Side-chain substitutions in a minibinder against BMAGN_0549

This site on the UPF0102 protein BMAGN_0549 from Bifidobacterium magnum poses a mixed chemical problem. Leucines, a cysteine and a tryptophan lie among arginines and other charged groups, so a binder must cover nonpolar surface while leaving those charges paired or in water.

Target sequence: MEAFSFWCTGGMSENIFQRATSATDICGTATIRIPLPDAPIVNHMPSRQLGAYGEQLAAQWLTYLGWSIEACNWYSQYGELDLVARRDARSLVFVEVKTRRSTQQGLPQEAVTATKQRHLRKAACLWLAEHGQRIRHTDIRFDVIAIRMVRDHAQLTHIEGAFPWR

Starting binder, 86 residues: MPDPYESSVVSILEYIEDTTKDPKLKERAAKLRKEVSGDMDNHFGIVLFQLRGSMSDEEIIDILEKLIGGKKKEKLHEFIDIVFPE

Backbone model:
């Protein structure tokens, strides 16, 4: 069984995204609420498993919106790329996924530190050198998906163009 | 728009050669264009294209001059370290 199987049974995965609701915060950032029928399991996950769960949720949400996932959890000497995705034939997006429980102190950390940005830029260059021969005439950007796990749902905020290449 | 639709090192160099007002830079671009390997062209063009708005033509030329003559593996790591220092 692959890591997707414990919440990616076909009808159930489709149902949670079909029931998602959307909003826009004051800054114009899209926020969605995705129901979590498996909330008791999610609420008891260790932090490492919660992060992997959030990455899977983000990947499946993007797929539901019609994006293509090119890579997940791609490791390099410069660090990990959480998701490499295409919005369409002309848009390639490196997505950093940040997952937190609602009970954590402070605001969700949507910003990526300068050090992490540098590592992500280097990892992205390496990915492009190895896989980018088929990527011509394409906009490339860095996004953040911030996920806050609430008692019975996930709040997903997608920040487009979260930081530049330089 | 040729340059926005071309992400090859050769195309970037042709644009600099054709548009620069600096005759020394023009000659440097033309020399580099003749020296760029197909492998270098394919791997670095898309990244350089994405970075053009944040680099001057001279900076692009400086980077490419440092990369000419290195081995493929060394060129990739050298490119990354030059573009993203520290």
């Amino acid at each position: 069984m692959e890591a997707f199987s414990f919440w990616c049974t076909g009808g159930m995965s489709e149902n949670i995204f079909q029931r998602a609701t959307s909003a826009t915060d004051i800054c114009g950032t899209a926020t969605i609420r995705i129901p979590l029928p498996d909330a008791p399991i999610v609420n008891h996950m260790p932090s490492r498993q919660l992060g992997a769960y959030g990455e899977q949720l983000a990947a499946q949400w993007l797929t539901y919106l019609g994006w293509s996932i090119e890579a997940c959890n791609w490791y390099s000497q410069y660090g990990e790329l959480d998701l490499v995705a295409r919005r369409d034939a002309r848009s390639l997006v490196f997505v950093e996924v940040k997952t937190r429980r609602s009970t954590q102190q402070g605001l969700p950390q949507e910003a990526v530190t300068a050090t992490k940005q540098r590592h992500l830029r280097k990892a992205a260059c390496l990915w492009l050198a190895e896989h980018g021969q088929r990527i011509r005439h394409t906009d490339i950007r860095f996004d953040v998906i911030a996920i806050r796990m609430v008692r019975d749902h996930a709040q997903l905020t997608h920040i487009e163009g979260a930081f530049p290449w330089r | 728009m040729p340059d926005p639709y071309e992400s090859s090192v050769v195309s970037i160099l042709e644009y600099i050669e054709d548009t620069t007002k600096d005759p020394k830079l023009k000659e440097r671009a033309a020399k580099l264009r003749k020296e760029v390997s197909g492998d270098m062209d394919n791997h670095f063009g898309i990244v350089l294209f994405q970075l053009r708005g944040s680099m001057s033509d001279e900076e692009i030329i400086d980077i490419l001059e440092k990369l000419i003559g290195g081995k493929k593996k060394e060129k990739l790591h050298e490119f990354i370290d030059i573009v993203f220092p520290e």

Every structure and effect on binding here is a computed estimate, plausible perhaps, but never measured. Each step alters the parent sequence, meaning the best binder so far.

Step 1. His43 to Lys, in binder helix 3, is predicted to improve binding. The histidine hydrogen-bonds to the backbone of target Ala129 and rests against Ala129 and Gln133, whereas lysine only grazes Ala129. Binder Ile46 trades target Ile135 and Ile140 for Gln133, and binder Val47 reaches Ala129, so the benefit may come from the helix resettling. Lys43 is kept.

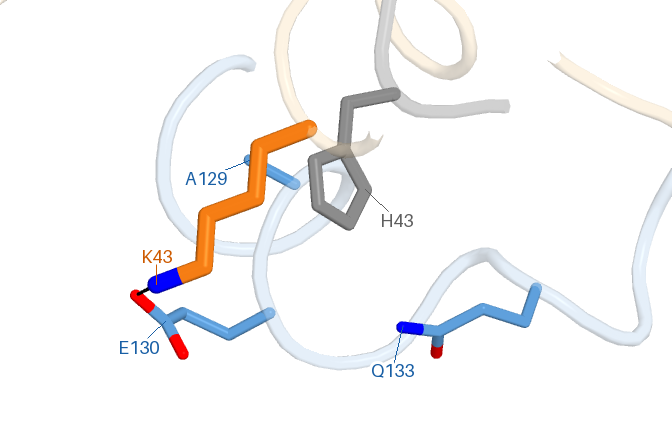
His43 to Lys beside target Ala129, Glu130 and Gln133, with the old side chain gray, the new one orange and target residues blue. Throughout, dashed lines are the polar contacts of just the one model drawn; the text follows the consensus of the predictions, so the two can differ.

Step 2. Leu76 to Asp with Phe84 to Met is predicted to weaken binding greatly. In the parent sequence, Leu76 in helix 5 covers target Leu126 and Ala129, while Phe84 in the terminal loop nestles among target Arg121, Lys122, Cys125, Trp165 and Arg166. The variant cannot be placed reliably and is dropped. A charge against nonpolar surface, the missing ring, or both could be responsible.

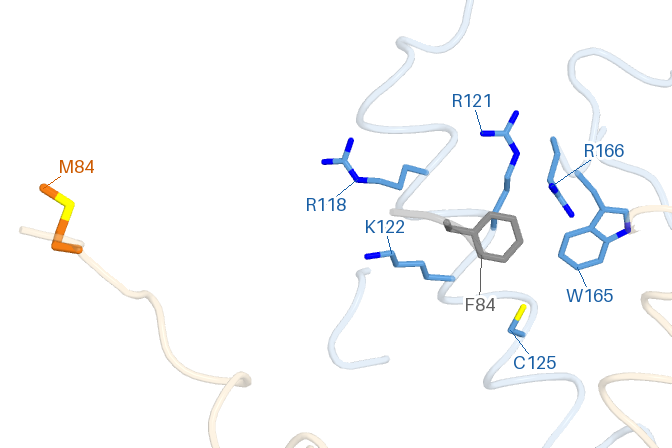
Phe84 to Met, overlaid on the parent pose, with target Arg121, Lys122, Cys125 and Trp165.

Step 3. With Ser54 to Ala and Glu59 to Asp, predicted affinity falls. Alanine in helix 3 gains contact with target Trp165, but helix 4 loses the salt bridge from Glu59 to target Arg166. Aspartate keeps the charge yet is probably too short to reach. Neither is retained.

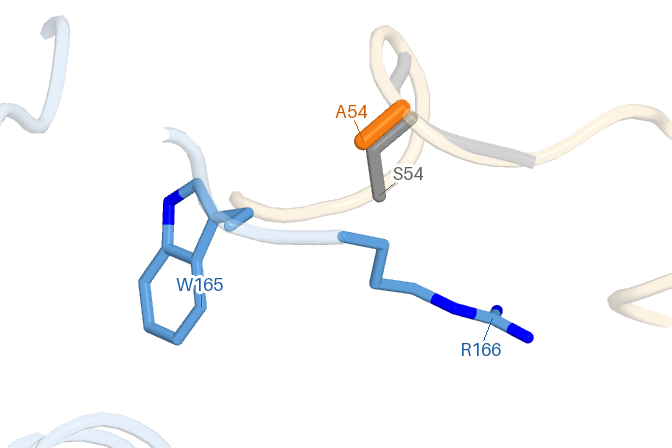
Ser54 to Ala near target Trp165 and Arg166.

Step 4. Leu51 to Ile and His77 to Thr together are predicted to strengthen binding. Either side chain at 51, in helix 3, lies against target Trp165. In helix 5, the smaller threonine gives up a hydrogen bond to target Gln77 and most contact with target Tyr78 and Leu126. Binder Asp81 now hydrogen-bonds to that tyrosine, perhaps because there is more room, and binder Ser54 meets target Arg166. Both substitutions carry forward.

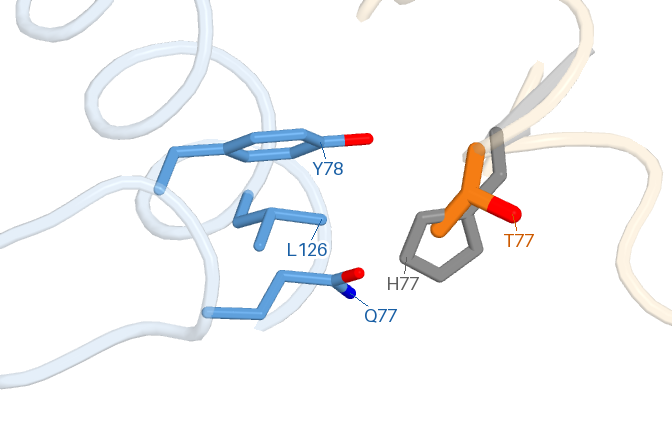
His77 to Thr with target Gln77, Tyr78 and Leu126.

Step 5. A variant carrying Val10 to Thr and Val47 to Ile is predicted to bind worse. Position 10, in helix 1, has no lasting target contact in either form. Val47 in helix 3 touches target Cys125, Leu128 and Ala129, while isoleucine keeps only Cys125, suggesting that its extra carbon fits less neatly. The parent sequence stands.

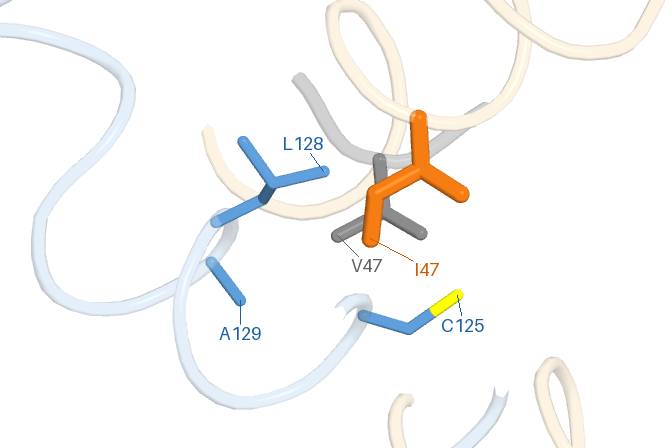
Val47 to Ile against target Cys125, Leu128 and Ala129.

Step 6. Ile51 to Thr with Phe84 to Gln is predicted to impair binding severely. Both original side chains contact target Trp165, and both replacements are more polar, which plausibly strips hydrophobic cover from the tryptophan. No dependable complex emerges to show this, and the pair is discarded.

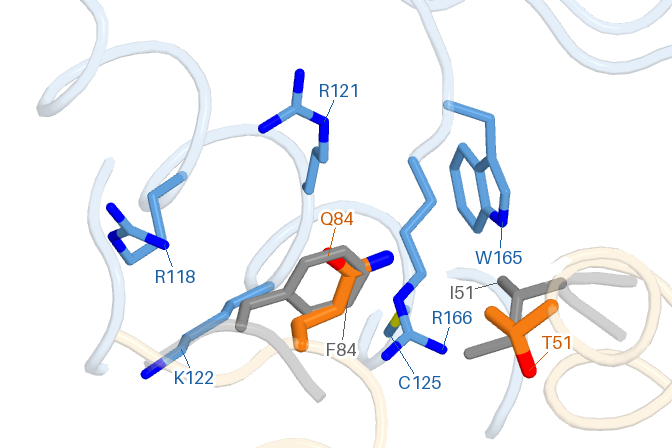
Phe84 to Gln and Ile51 to Thr with target Arg121, Lys122, Cys125, Trp165 and Arg166.

Step 7. Val83 to Leu, alone in helix 5, lowers predicted affinity. Valine leans on target Arg166, but leucine, although longer, only brushes it. A regained contact between binder Leu76 and target Ala129 apparently does not compensate, and Val83 stays.

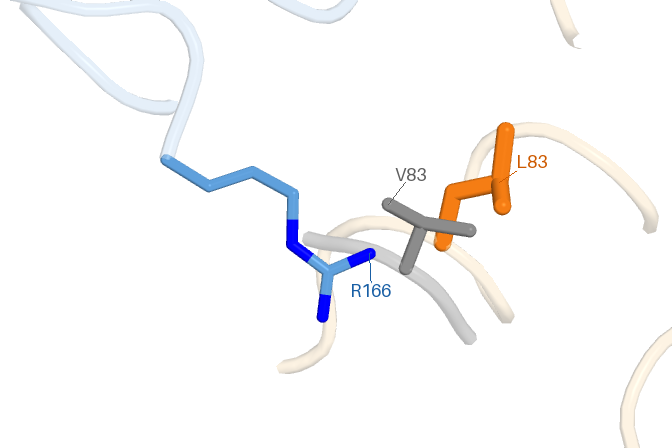
Val83 to Leu beside target Arg166.

Step 8. After Val47 to Lys and Ile80 to Leu, predicted affinity falls sharply. Both original residues touch target Cys125, and Ile80 in helix 5 also meets target Tyr78, Lys122 and Leu126. Lysine would bring charge onto a nonpolar patch, and leucine shifts a branch point in a closely surrounded spot. Either may explain why the variant has no trustworthy placement. It is set aside.

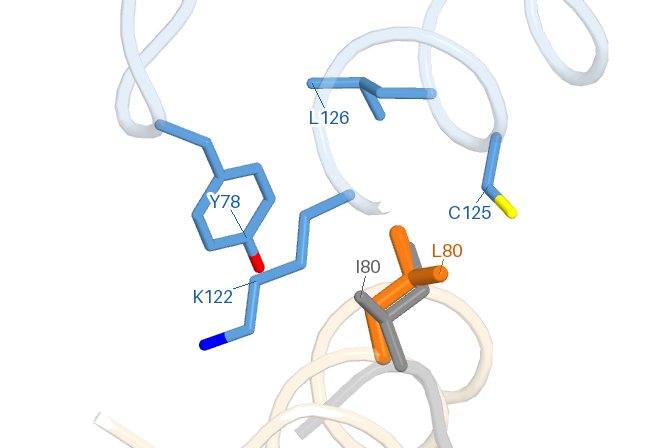
Ile80 to Leu among target Tyr78, Lys122, Cys125 and Leu126.

Step 9. Gln50 to Ala with Ile82 to Leu is predicted to improve binding. The glutamine in helix 3 presses on target Leu128 and Ile140, which alanine only skims. Position 82 in helix 5 stays off the interface. Binder Phe49 gains target Ile135 and Arg136, and binder Pro2 gains target Arg134, so removing a long polar group may let this target loop settle against the binder. Both join the parent sequence.

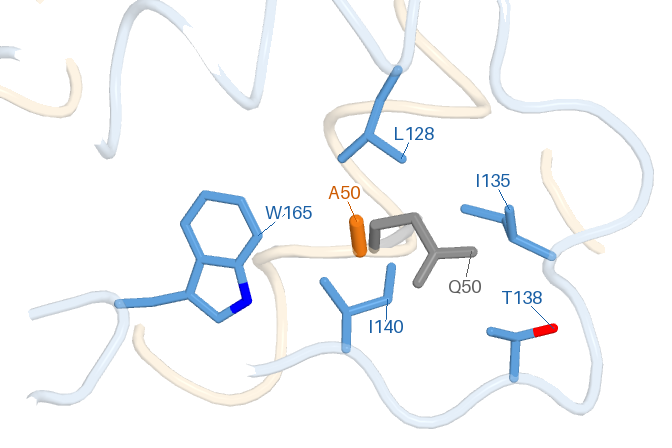
Gln50 to Ala with target Leu128, Ile135, Thr138, Ile140 and Trp165.

Step 10. With Pro4 to Tyr and Glu78 to Lys, predicted affinity rises. Neither binder position, in the opening loop and helix 5 respectively, holds a target contact before or after, so direct contacts do not explain the gain. Elsewhere, binder Asp3 acquires a hydrogen bond to target His137, and binder Lys43 a salt bridge to target Glu130. Both substitutions are adopted.

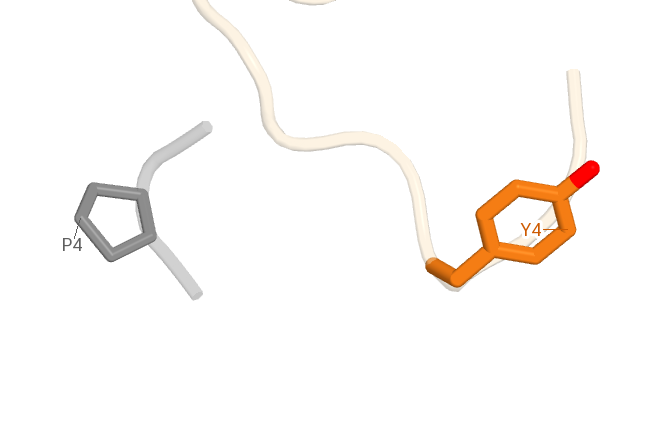
Pro4 to Tyr, with the earlier binder overlaid on the new pose and no target residue near enough to draw.

Step 11. Combining Val47 to Ile with Val83 to Leu leaves predicted affinity about the same. Isoleucine keeps target Cys125 but loses Ala129, while Leu83 makes a backbone hydrogen bond to target Arg166. New contacts from binder Ile46 to target Leu128 and binder Met55 to Arg166 may offset the losses. The cost of leucine in step 7 thus seems to depend on context. Both valines remain.

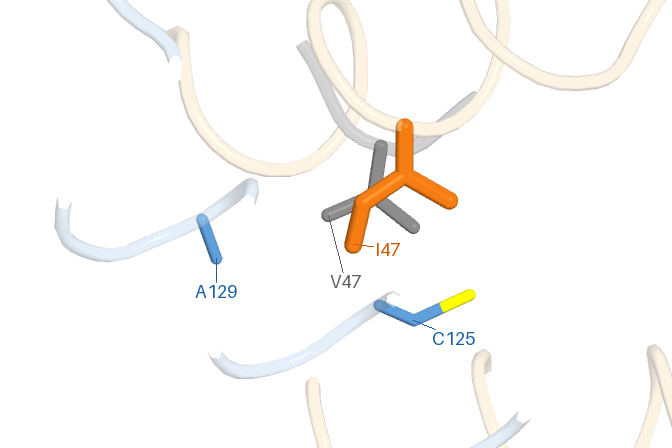
Val47 to Ile next to target Cys125 and Ala129.

Step 12. Pro2 to Ile with Val47 to Ile is predicted to weaken binding. Neither residue at loop position 2 engages the target steadily, and Ile47 again loses target Ala129. The polar links gained in step 10 both disappear, as does the contact of binder Phe49 with target Ile135, which may account for the decline. The parent sequence is unchanged.

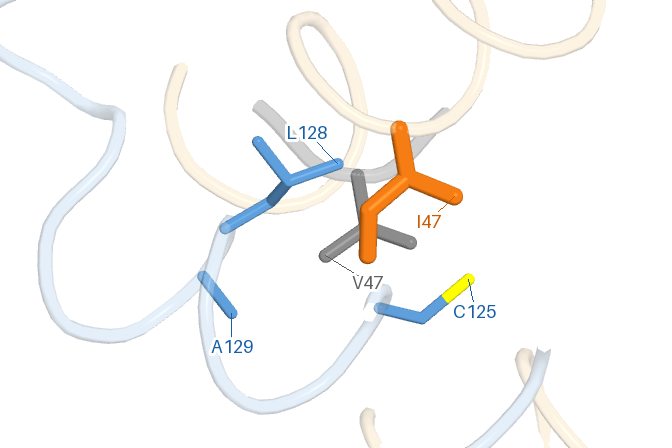
Val47 to Ile facing target Cys125, Leu128 and Ala129.

Step 13. The variant with Val47 to Tyr and Asp81 to Pro is predicted to bind far worse. It finds no credible bound arrangement and is dropped. Tyrosine is probably too bulky for the space beside target Cys125 and Ala129. Proline cannot replace the aspartate's hydrogen bond to target Tyr78 or salt bridge to target Lys122, and may also distort helix 5.

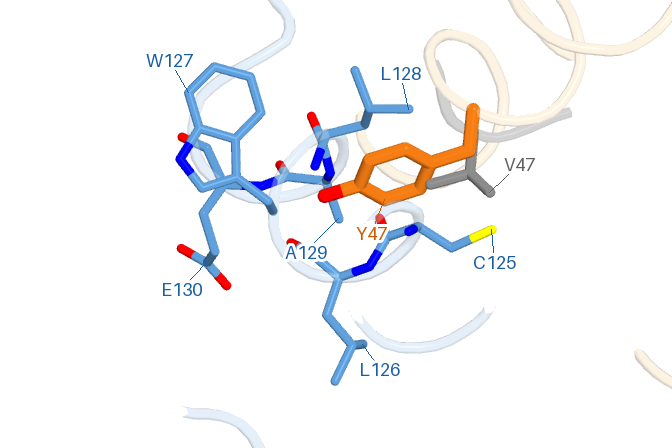
Val47 to Tyr, overlaid on the parent pose, with target residues Cys125 through Glu130.

Step 14. Lys43 to Met with Glu86 to Ala is predicted to impair binding. Methionine is nearly as long as lysine but uncharged, so the salt bridge to target Glu130 goes, and contact with target Ala129 fades. At the binder's tail, the backbone hydrogen bond to target Arg118 is also lost. Either loss could matter, and neither substitution is kept.

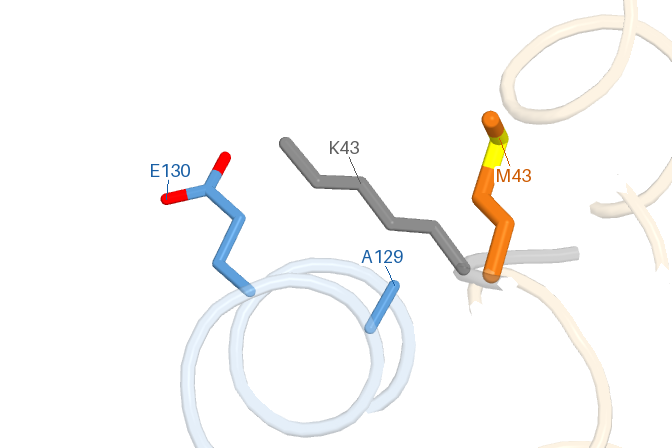
Lys43 to Met near target Ala129 and Glu130.

Step 15. Phe49 to Met and Glu59 to Val together lower predicted affinity. The ring in helix 3 lies against target Ile135 and Arg136, and the glutamate pairs with target Arg166. Neither replacement maintains a target contact. This echoes step 3, although neither step isolates Glu59. The pair is rejected.

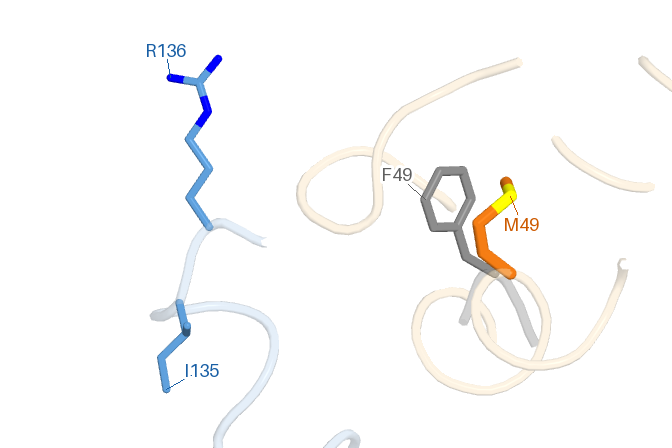
Phe49 to Met beside target Ile135 and Arg136.

Step 16. Asp3 to Tyr with Phe84 to Tyr is predicted to weaken binding greatly. In the opening loop, Tyr3 forfeits the aspartate's hydrogen bonds to target Arg136 and His137. Tyr84 keeps most ring contacts and adds a hydrogen bond to the backbone of target Trp165, but loses target Cys125. Its hydroxyl may displace the ring, though the damage could equally arise at position 3. Neither carries forward.

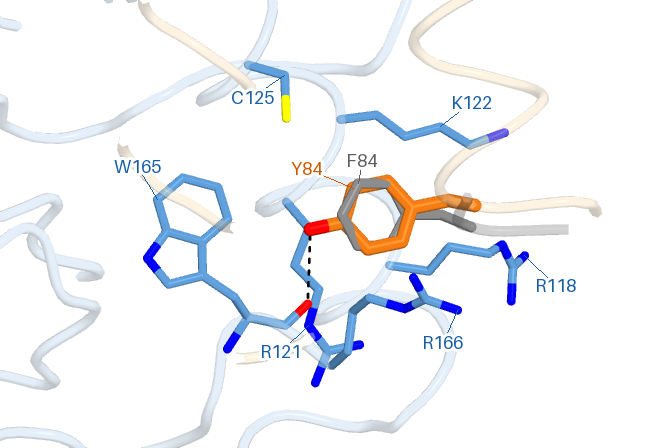
Phe84 to Tyr among target Arg118, Arg121, Lys122, Cys125, Trp165 and Arg166.

The best design is the parent sequence from step 10, carrying Tyr4, Lys43, Ala50, Ile51, Thr77, Lys78 and Leu82. It is predicted to bind far better than the starting binder, with a confidently modelled interface.

Final sequence: MPDYYESSVVSILEYIEDTTKDPKLKERAAKLRKEVSGDMDNKFGIVLFAIRGSMSDEEIIDILEKLIGGKKKEKLTKFIDLVFPE

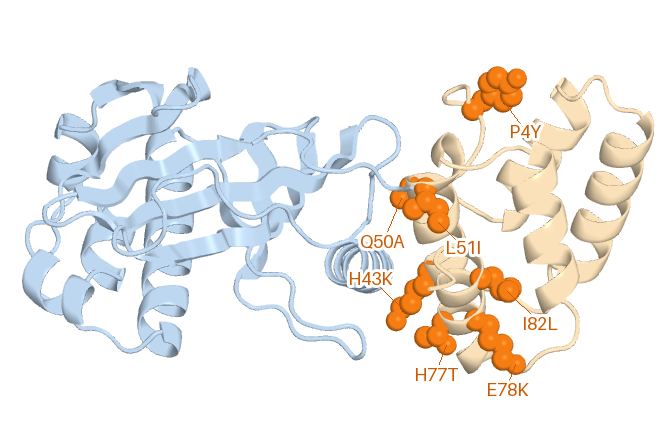
The whole final complex, with the target pale blue, the binder pale orange and side chains that differ from the start as orange spheres.

For this target, the predictions favor a nonpolar binder core: compact Val47, branched Ile80 and aromatic Phe84 around target Cys125, with Ile51 on target Trp165. Beside it they favor a small residue at 50, a ring at 49 against target Ile135 and Arg136, and valine at 83. The rim is best served by complementary polar groups, with binder Lys43, Glu59, Asp81 and Asp3 meeting target Glu130, Arg166, Lys122 and His137, respectively. The predictions argue against charge or much added bulk at 47, polar replacements in the core, replacing Phe84, proline in helix 5, and shortening or neutralizing the salt-bridge partners. Most of these preferences are inferred from paired substitutions, so each position's share remains uncertain.